# Binder notes: a helical minibinder on HisH

## The target

The target is the HisH subunit of imidazole glycerol phosphate synthase from Nitrososphaerota. HisH is the glutaminase half of an enzyme in histidine biosynthesis.

Target sequence: MSLSGGGVSVAIVNYGVGNLLSIYTGLERVGAKPKIVDEIGEAEELDAVVFPGVGAFKPAMGKLEKSKELTSRMLEEKPVLGICLGMQLLYERSEEGCEPGEYLRGFRAFHGTVRRITGPVKVPQMGWNTIRVVKPECPILEGIPSGAYVYYANSYAAAPSDETCATTFYGIEFSAVSWRENVFGTQFHPEKSGIWGLRVLRNFVECAWRWCRR

The binder is a 93-residue helical minibinder.

Starting design: NKKLKKYLEEFKKEGKEAIKEVLKNPNEETFDEFRDLVEKLIEKVEDEELATEIMKAAGKLSKQAQKDLTEEEIEEAAEKFLDDMEAVFEKFQ

Structures and binding changes alike are computed predictions, and no measurement has confirmed them.

## The site

The target offers a mostly aromatic and greasy surface with a charged rim. Trp128, Tyr149 and Tyr151 lie on strands, Met126 and Gly127 on a loop, and Ile195 and Trp196 on a helix. Around them sit the positive charges of Arg29, Lys122, Lys192 and Arg199. The binder covers this surface with its helices 2 and 3 and the loop after helix 3. The starting design is the first incumbent.

## From the Arg29 rim to Tyr149

One mutant combines Glu43→Ala, Ala58→Met, Ser62→Thr and Asp68→Glu. It ranks about level with the starting design, which remains the incumbent. On helix 2, Glu43 forms a salt bridge with target Arg29, and Ala43 has no charge to replace it. On helix 3, Met58 rests against Trp128 as Ala58 does. Thr62 keeps the contact with Gly127 and the side-chain hydrogen bond to the backbone of Trp128. In the loop beyond, Glu68 preserves the salt bridge with Lys122. Met58's larger greasy surface may offset the lost charge pair, but the bundle cannot show this.

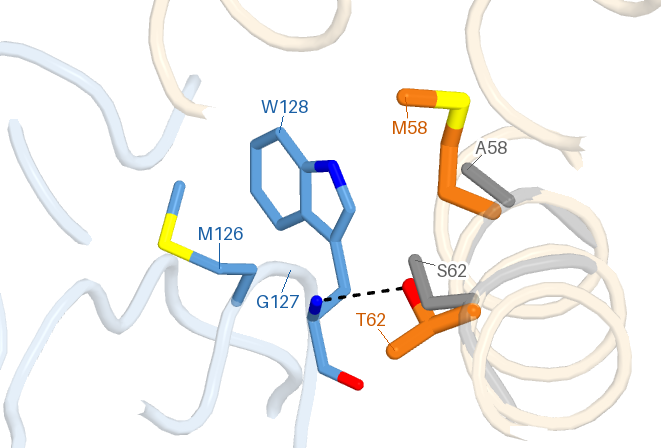
Close-up of Ser62→Thr and Ala58→Met with target Met126, Gly127 and Trp128; old side chains are gray, new ones orange and target residues blue. Only one of the repeated predictions is pictured each time, with dashes for its possible hydrogen bonds; a bond that most other predictions lack is treated as absent in the text.

The next mutant pairs Lys56→Leu with Lys67→Glu. Predicted binding is weaker, and the incumbent stays. Lys56, on helix 3, lies along target Tyr149, and so does Leu56. Residue 67, in the loop after helix 3, only grazes Lys122 with either side chain. These contacts do not explain the drop.

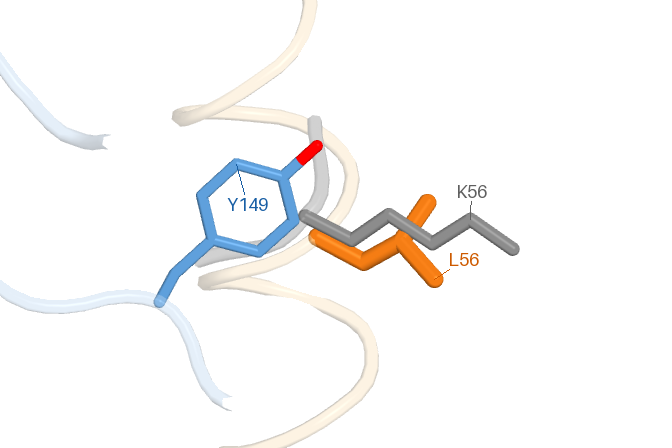
Close-up of Lys56→Leu with target Tyr149.

## The Lys192 loop and the Tyr170 edge

Four replacements come together here: Asp32→Leu, Arg35→Gln, Met55→Val and Gly59→Lys. The mutant ranks far worse and is dropped. On helix 2, Arg35 touches Trp128, Tyr151 and Lys192, with its positive charge close to that of Lys192. Gln35 keeps those contacts and adds a hydrogen bond to the backbone of Lys192. Leu32 now touches Lys192, where Asp32 only brushes Tyr151. On helix 3, Lys59 gains a hydrogen bond to Asn129 and a contact with Tyr149, but Val55 trades Ile195 and Trp196 for Trp128 and Tyr149. Phe31 and Ser62 also lose Gly127, and Ala51 loses Ile195. The lost greasy contacts probably outweigh the new polar ones, though no single replacement can be blamed.

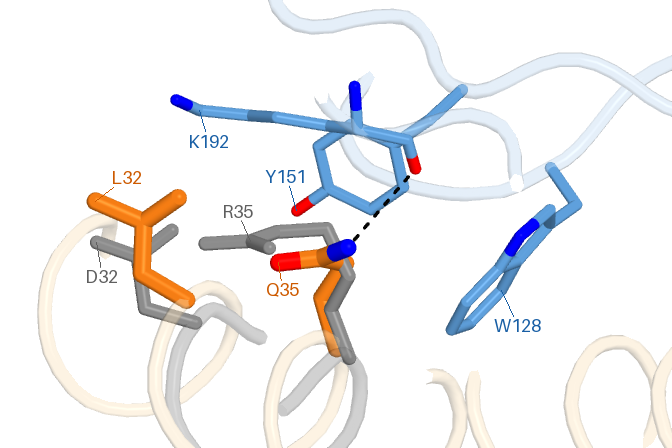
Close-up of Arg35→Gln and Asp32→Leu with target Trp128, Tyr151 and Lys192.

Another mutant carries Asn27→Arg, Glu28→Leu, Gln66→Asp and Lys67→Ile. In the prediction it is neither ahead nor behind, so the incumbent stands. At the start of helix 2, Leu28 settles against Met126, which Glu28 only grazes. Near the end of helix 3, Gln66 hydrogen-bonds to Tyr170 and to the backbone of Pro124; Asp66 keeps the Tyr170 bond and touches its ring, but loses Pro124. The loop residues 27 and 67 remain marginal, near Met126 and Lys122. The greasy gain and the polar loss may cancel.

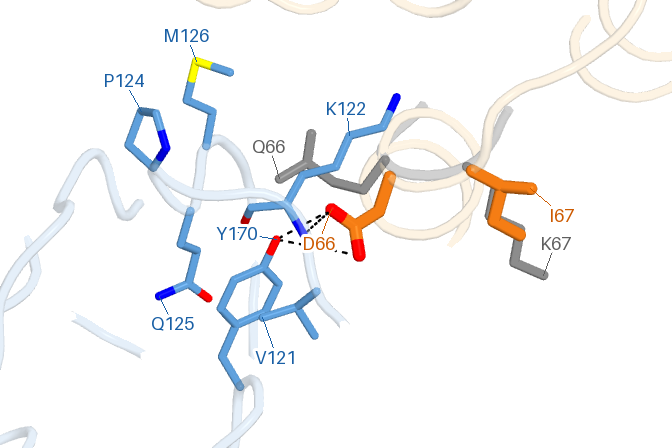
Close-up of Gln66→Asp and Lys67→Ile with target Val121, Lys122, Pro124, Gln125, Met126 and Tyr170.

Glu39→Gln and Ala51→Ser make up the next mutant. The pair is predicted to be tolerated, with no clear change in rank and no change of incumbent. On helix 2, Glu39 lies against Lys192 and hydrogen-bonds to the backbone of Ser193 and Gly194. Gln39 holds on to Gly194 alone. On helix 3, Ser51 touches Ile195 just as Ala51 does. Gln39 lacks the negative charge that suits Lys192, but any cost appears small or hidden by its partner.

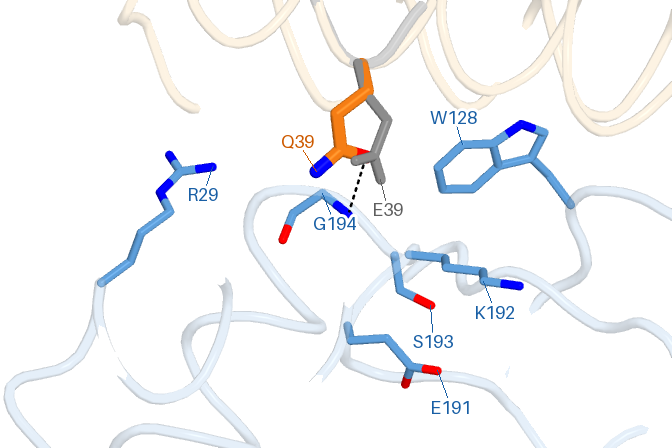
Close-up of Glu39→Gln with target Arg29, Trp128, Glu191, Lys192, Ser193 and Gly194.

A further mutant joins Asn27→Val to Arg35→Lys. It comes out behind in the prediction, and the incumbent is kept. Lys35 still touches Tyr151 and Lys192 but no longer reaches Trp128. Val27 merely grazes Met126, as Asn27 does, while neighboring Glu28 gains contact with it. The likely problem is that Lys35 keeps a positive charge beside the target's own lysine while giving up aromatic contact.

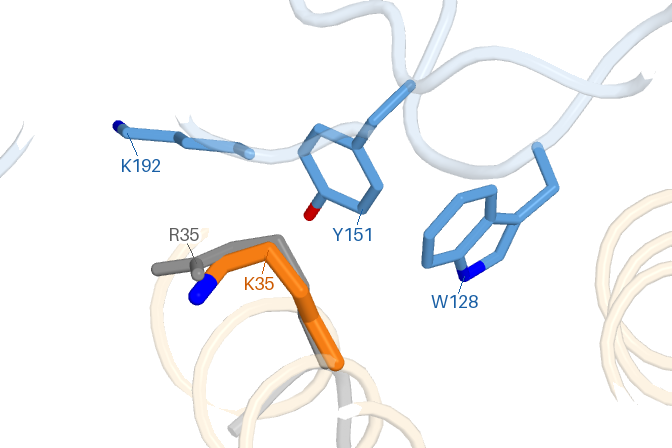
Close-up of Arg35→Lys with target Trp128, Tyr151 and Lys192.

## Trp128 and the flanks of helix 2

This mutant brings together Phe34→Leu, Met55→Leu, Ala58→Met and Ser62→Thr. It ranks better and becomes the incumbent. The direct exchanges look mixed: Leu34 loses Phe34's contact with Trp128, and Leu55 only grazes the surface where Met55 rests on Ile195 and Trp196. Met58 and Thr62 keep the contacts of the residues they replace. Elsewhere, Phe31 now reaches Trp128 and Tyr151, and Glu28 reaches Met126. The broader aromatic contact of Phe31 may account for the gain, but the four replacements are not separated.

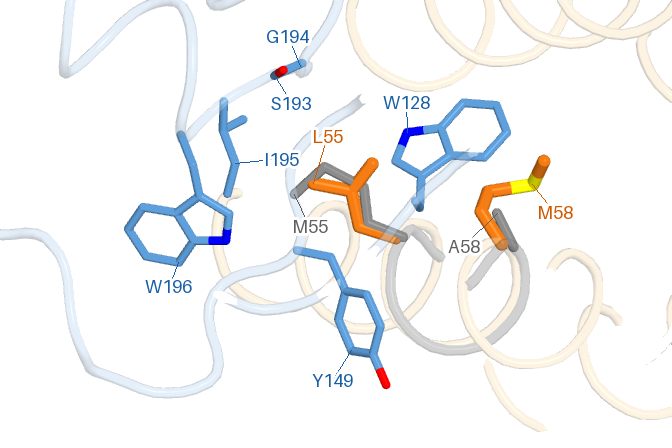
Close-up of Met55→Leu and Ala58→Met with target Trp128, Tyr149, Ser193, Gly194, Ile195 and Trp196.

On that new background, a mutant carries Arg35→Val and Asp36→Glu. Predicted binding is stronger, and this design takes over as the incumbent. Val35 still touches Trp128, Tyr151 and Lys192, now without a positive charge facing Lys192. Residue 36 makes no steady contact before or after. Around them, Asp32 forms a salt bridge with Lys192, Leu34 meets Trp128 and Glu39 touches Lys192, while Glu43 keeps contact with Arg29 but loses its salt bridge. Removing the like charge is the likeliest reason for the gain, although Glu36 is not tested apart.

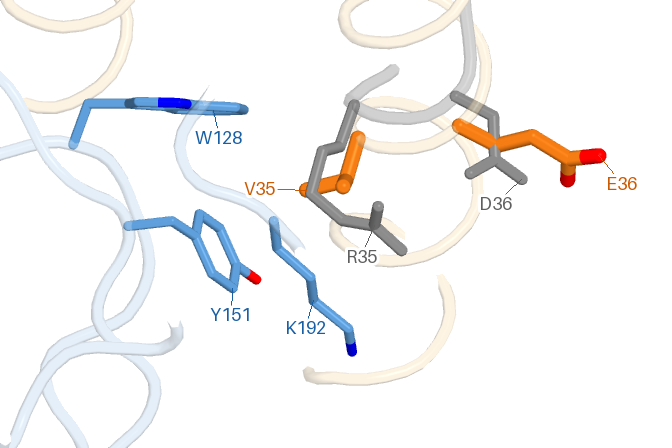
Close-up of Arg35→Val and Asp36→Glu with target Trp128, Tyr151 and Lys192.

The next mutant has Leu34→Tyr, Lys56→Tyr, Gly59→Ala and Gln66→Met. It is predicted to be strongly damaging, and the incumbent remains. Tyr34 loses Trp128, while Tyr56 stays on Tyr149 and Ala59 gains contact there. Met66 leaves Tyr170 for Lys122, to which its backbone also hydrogen-bonds. Phe31 loses Gly127 and Trp128, and Ile42 loses Gly194; Leu55 picks up Trp128. Reduced greasy contact around Trp128 is a plausible cause.

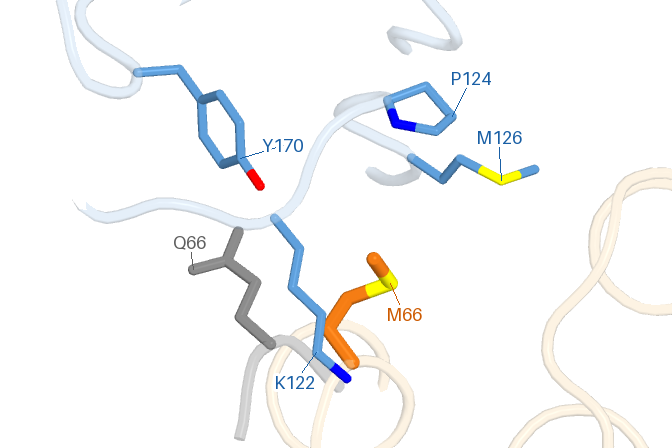
Close-up of Gln66→Met with target Lys122, Pro124, Met126 and Tyr170.

Phe31→Leu and Leu34→Pro, both on helix 2, form another mutant. The pair ranks far worse, leaving the incumbent in place. Leu31 keeps Met126 and Tyr151 but gives up Gly127 and Trp128, and Pro34 loses Trp128. The Asp32 salt bridge with Lys192 disappears, as do Glu39's contacts with Lys192 and Gly194. Thr62 gains contact with Trp128. Proline fits poorly inside a helix, which may explain the wider losses.

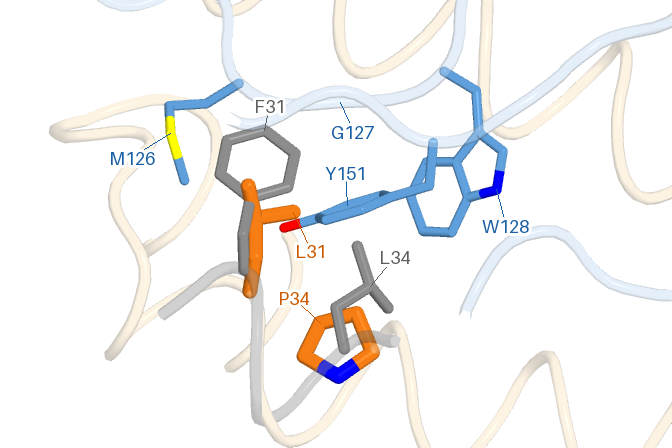
Close-up of Phe31→Leu and Leu34→Pro with target Met126, Gly127, Trp128 and Tyr151.

## Tyr149 and the face of helix 2

Asn27→Phe and Lys56→Glu are made together. Their mutant ranks about the same as the incumbent, which is retained. Phe27 still only brushes Met126, and Glu56 lies against Tyr149 just as Lys56 does. With both contacts preserved, the level result is unsurprising, and residue 56 seems to accept either charge.

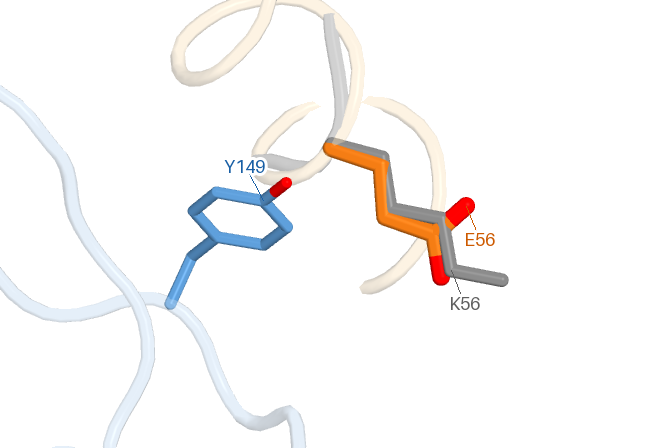
Close-up of Lys56→Glu with target Tyr149.

A mutant with Phe31→Ile, Glu39→Pro, Lys56→Gln and Thr62→Phe follows. Its predicted binding is much weaker, and the incumbent holds. Ile31 loses Gly127 and Trp128, and Pro39 loses both Lys192 and Gly194. Gln56 stays on Tyr149. Phe62 touches Met126, Gly127 and Trp128, but cannot supply Thr62's side-chain hydrogen bond. Nearby, Asp32 loses its salt bridge, Leu34 loses Trp128 and Val35 loses Tyr151. Scattered gains at Pro26, Leu55 and Ala65 do not make up for this. The lost polar and aromatic contacts probably matter, in shares the bundle leaves unknown.

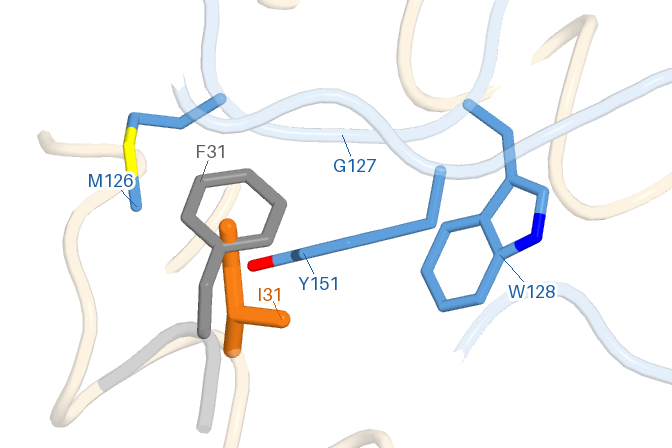
Close-up of Phe31→Ile with target Met126, Gly127, Trp128 and Tyr151.

Val35→Phe, Glu43→Tyr, Ala51→Leu and Gln66→Leu are combined next. This mutant falls far behind in the prediction and is not carried forward. Phe35 loses Tyr151 while keeping Trp128 and Lys192. Tyr43 stays on Arg29 and adds Leu198, but gives up a negative charge. Leu51 remains on Ile195; Leu66 remains on Tyr170 and gains a backbone hydrogen bond to Lys122. Phe31 and Leu34 both lose Trp128, which Leu55 gains, and Glu39 loses Lys192. The bulkier residue 35 may disturb its neighbors.

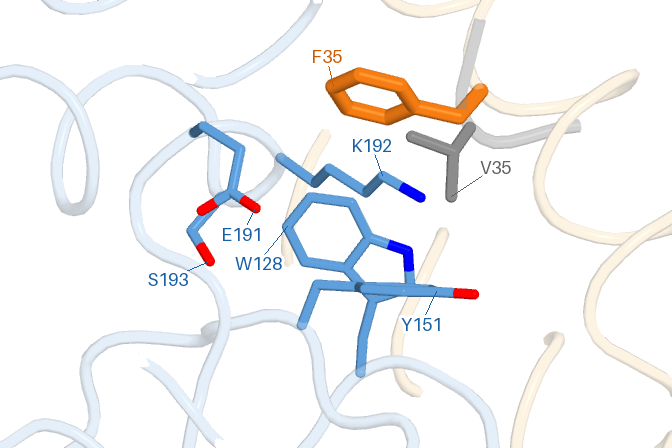
Close-up of Val35→Phe with target Trp128, Tyr151, Glu191, Lys192 and Ser193.

## Helix 3 from Tyr149 to Tyr170

The next mutant pairs Lys56→Glu with Gln66→Leu. It is predicted to be tolerated, ranking level with the incumbent, which stays. Glu56 again rests on Tyr149. Leu66 keeps Tyr170, and its backbone gains a hydrogen bond to Lys122. A greasy side chain suits the Tyr170 ring, so Leu66 is an unlikely main cause of the large drop in the preceding mutant.

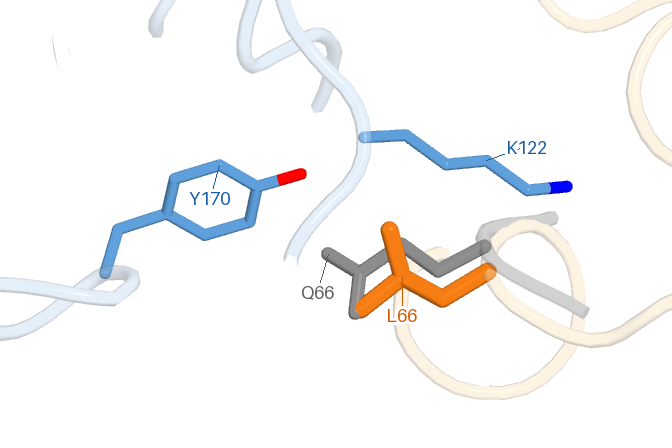
Close-up of Gln66→Leu with target Lys122 and Tyr170.

Lys56→Tyr and Met58→Tyr place two aromatic residues on helix 3. Together they rank worse, and the incumbent is unchanged. Tyr56 still touches Tyr149 and Tyr58 still touches Trp128, just as Lys56 and Met58 do. The contacts therefore do not explain the loss; extra bulk is one possibility.

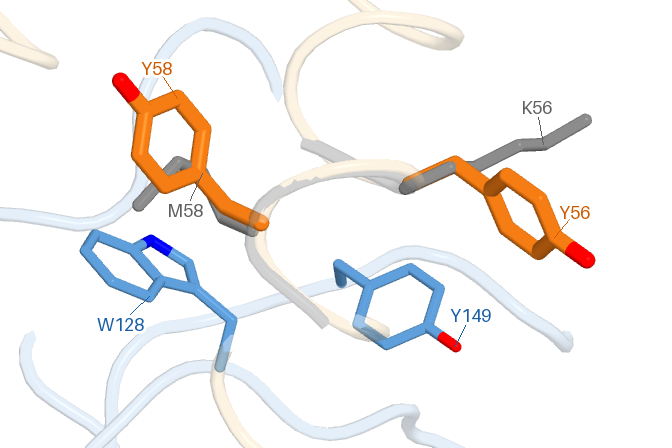
Close-up of Lys56→Tyr and Met58→Tyr with target Trp128 and Tyr149.

## The strand aromatics and the Arg199 helix

Another mutant unites Phe31→Val, Val35→Tyr, Gly59→Leu and Thr62→Gln. The prediction puts it far behind, and the incumbent stays. Val31 retains only Met126 from Phe31's set of contacts. Tyr35 keeps its contacts and adds a hydrogen bond to the backbone of Lys192, Leu59 gains Tyr149, and Gln62 matches Thr62. Meanwhile Leu34 loses Trp128, and Glu39 exchanges Lys192 and Gly194 for Trp128. Leu55 gains Trp128 and Tyr149. Losing the broad aromatic surface of Phe31 is a likely contributor.

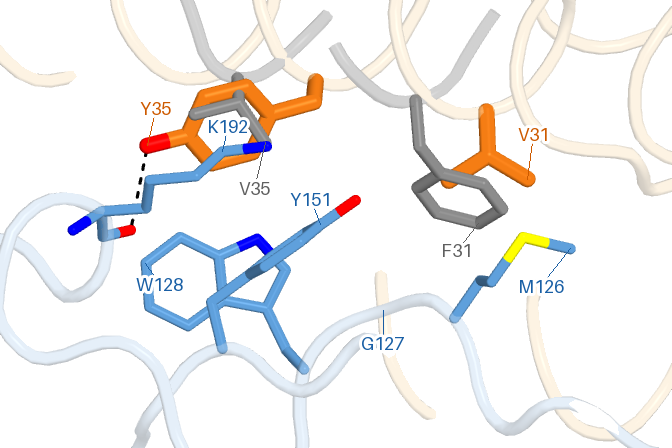
Close-up of Val35→Tyr and Phe31→Val with target Met126, Gly127, Trp128, Tyr151 and Lys192.

Val35→Ile and Gly59→Ala are smaller changes. Even so, predicted binding is weaker, and the incumbent remains. Ile35 touches the same residues as Val35, and Ala59 lies against Trp128 and Tyr149, which Gly59 only grazes. Leu55 gains Tyr149, but Leu34 loses Trp128, Glu39 loses Lys192 and Ile42 loses Gly194. Added bulk may shift helix 2 slightly, though either replacement could be responsible.

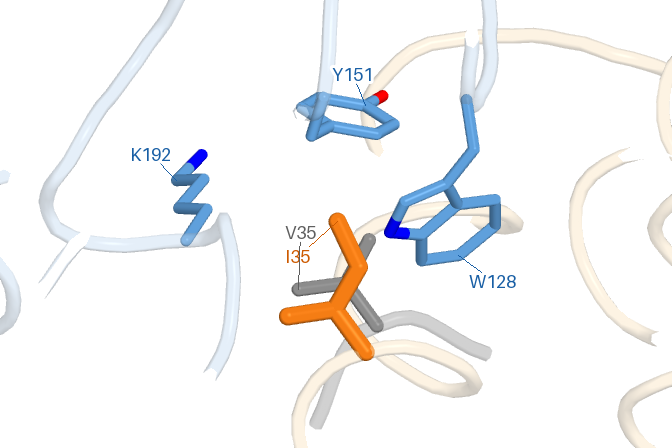
Close-up of Val35→Ile with target Trp128, Tyr151 and Lys192.

A mutant with Ile19→Val and Glu48→Asp ranks about the same, so the incumbent is kept. Residue 19, on helix 1, makes no steady target contact in either form. On helix 3, Glu48 rests on Ile195 and forms a salt bridge with Arg199; Asp48 keeps only Ile195. The shorter acid probably falls short of Arg199, with little predicted cost.

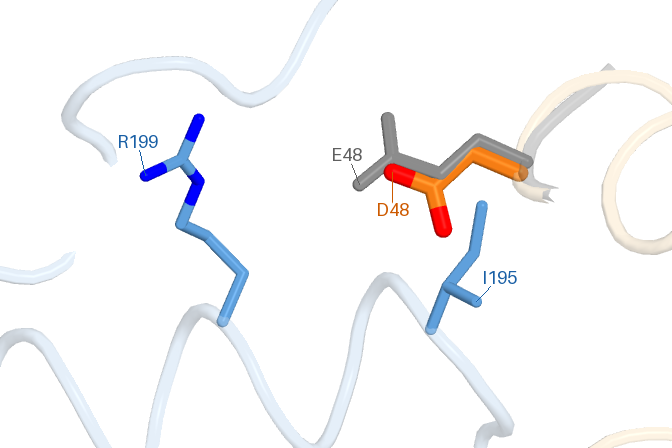
Close-up of Glu48→Asp with target Ile195 and Arg199.

## The resulting complex

The overall best design is the incumbent carrying Phe34→Leu, Arg35→Val, Asp36→Glu, Met55→Leu, Ala58→Met and Ser62→Thr. It ranks far better than the starting design, and its interface is predicted with confidence.

Final design: NKKLKKYLEEFKKEGKEAIKEVLKNPNEETFDELVELVEKLIEKVEDEELATEILKAMGKLTKQAQKDLTEEEIEEAAEKFLDDMEAVFEKFQ

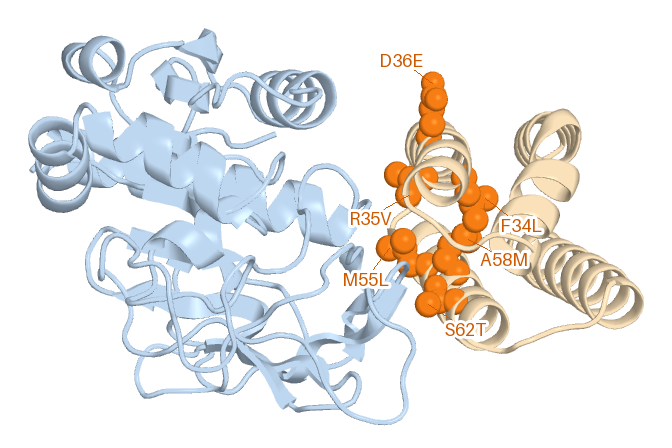
The whole final complex, with the target pale blue, the binder pale orange and side chains that differ from the start shown as orange spheres.

## What this site wants from a binder

The predictions favor a greasy center on helix 2. Phe31 spans Met126, Gly127, Trp128 and Tyr151, and Leu, Ile and Val there all appear in mutants that rank far worse, though never alone. Beside it, residue 35 is best kept compact and uncharged: Val35 does well, Lys35 and Ile35 appear in weaker mutants, and Phe35 and Tyr35 in much weaker ones. Leu34 is part of the best design, while Tyr34 and Pro34 coincide with large losses.

Lys192 favors negative charge nearby, as Asp32 and Glu39 provide, and disfavors a positive one. Gln39 is tolerated in its pair, so the acid is helpful rather than proven essential. Proline within helix 2 is best avoided.

On helix 3, Met58 suits Trp128, and a small hydroxyl residue at 62 can touch Gly127 and hydrogen-bond to the backbone of Trp128. Gly59 is best left alone, since every replacement there sits in a losing mutant, even where contacts increase. Residue 56 accepts Lys or Glu against Tyr149, while Leu, Tyr and Gln there occur only in weaker combinations. Residue 66 tolerates Gln, Asp or Leu near Tyr170.

At the rim, acids at 43, 48 and 68 suit Arg29, Arg199 and Lys122, but the level results for Ala43 and Asp48 suggest that the first two pairings are not decisive. Since most replacements arrive in groups, these are preferences to test one at a time, not settled rules.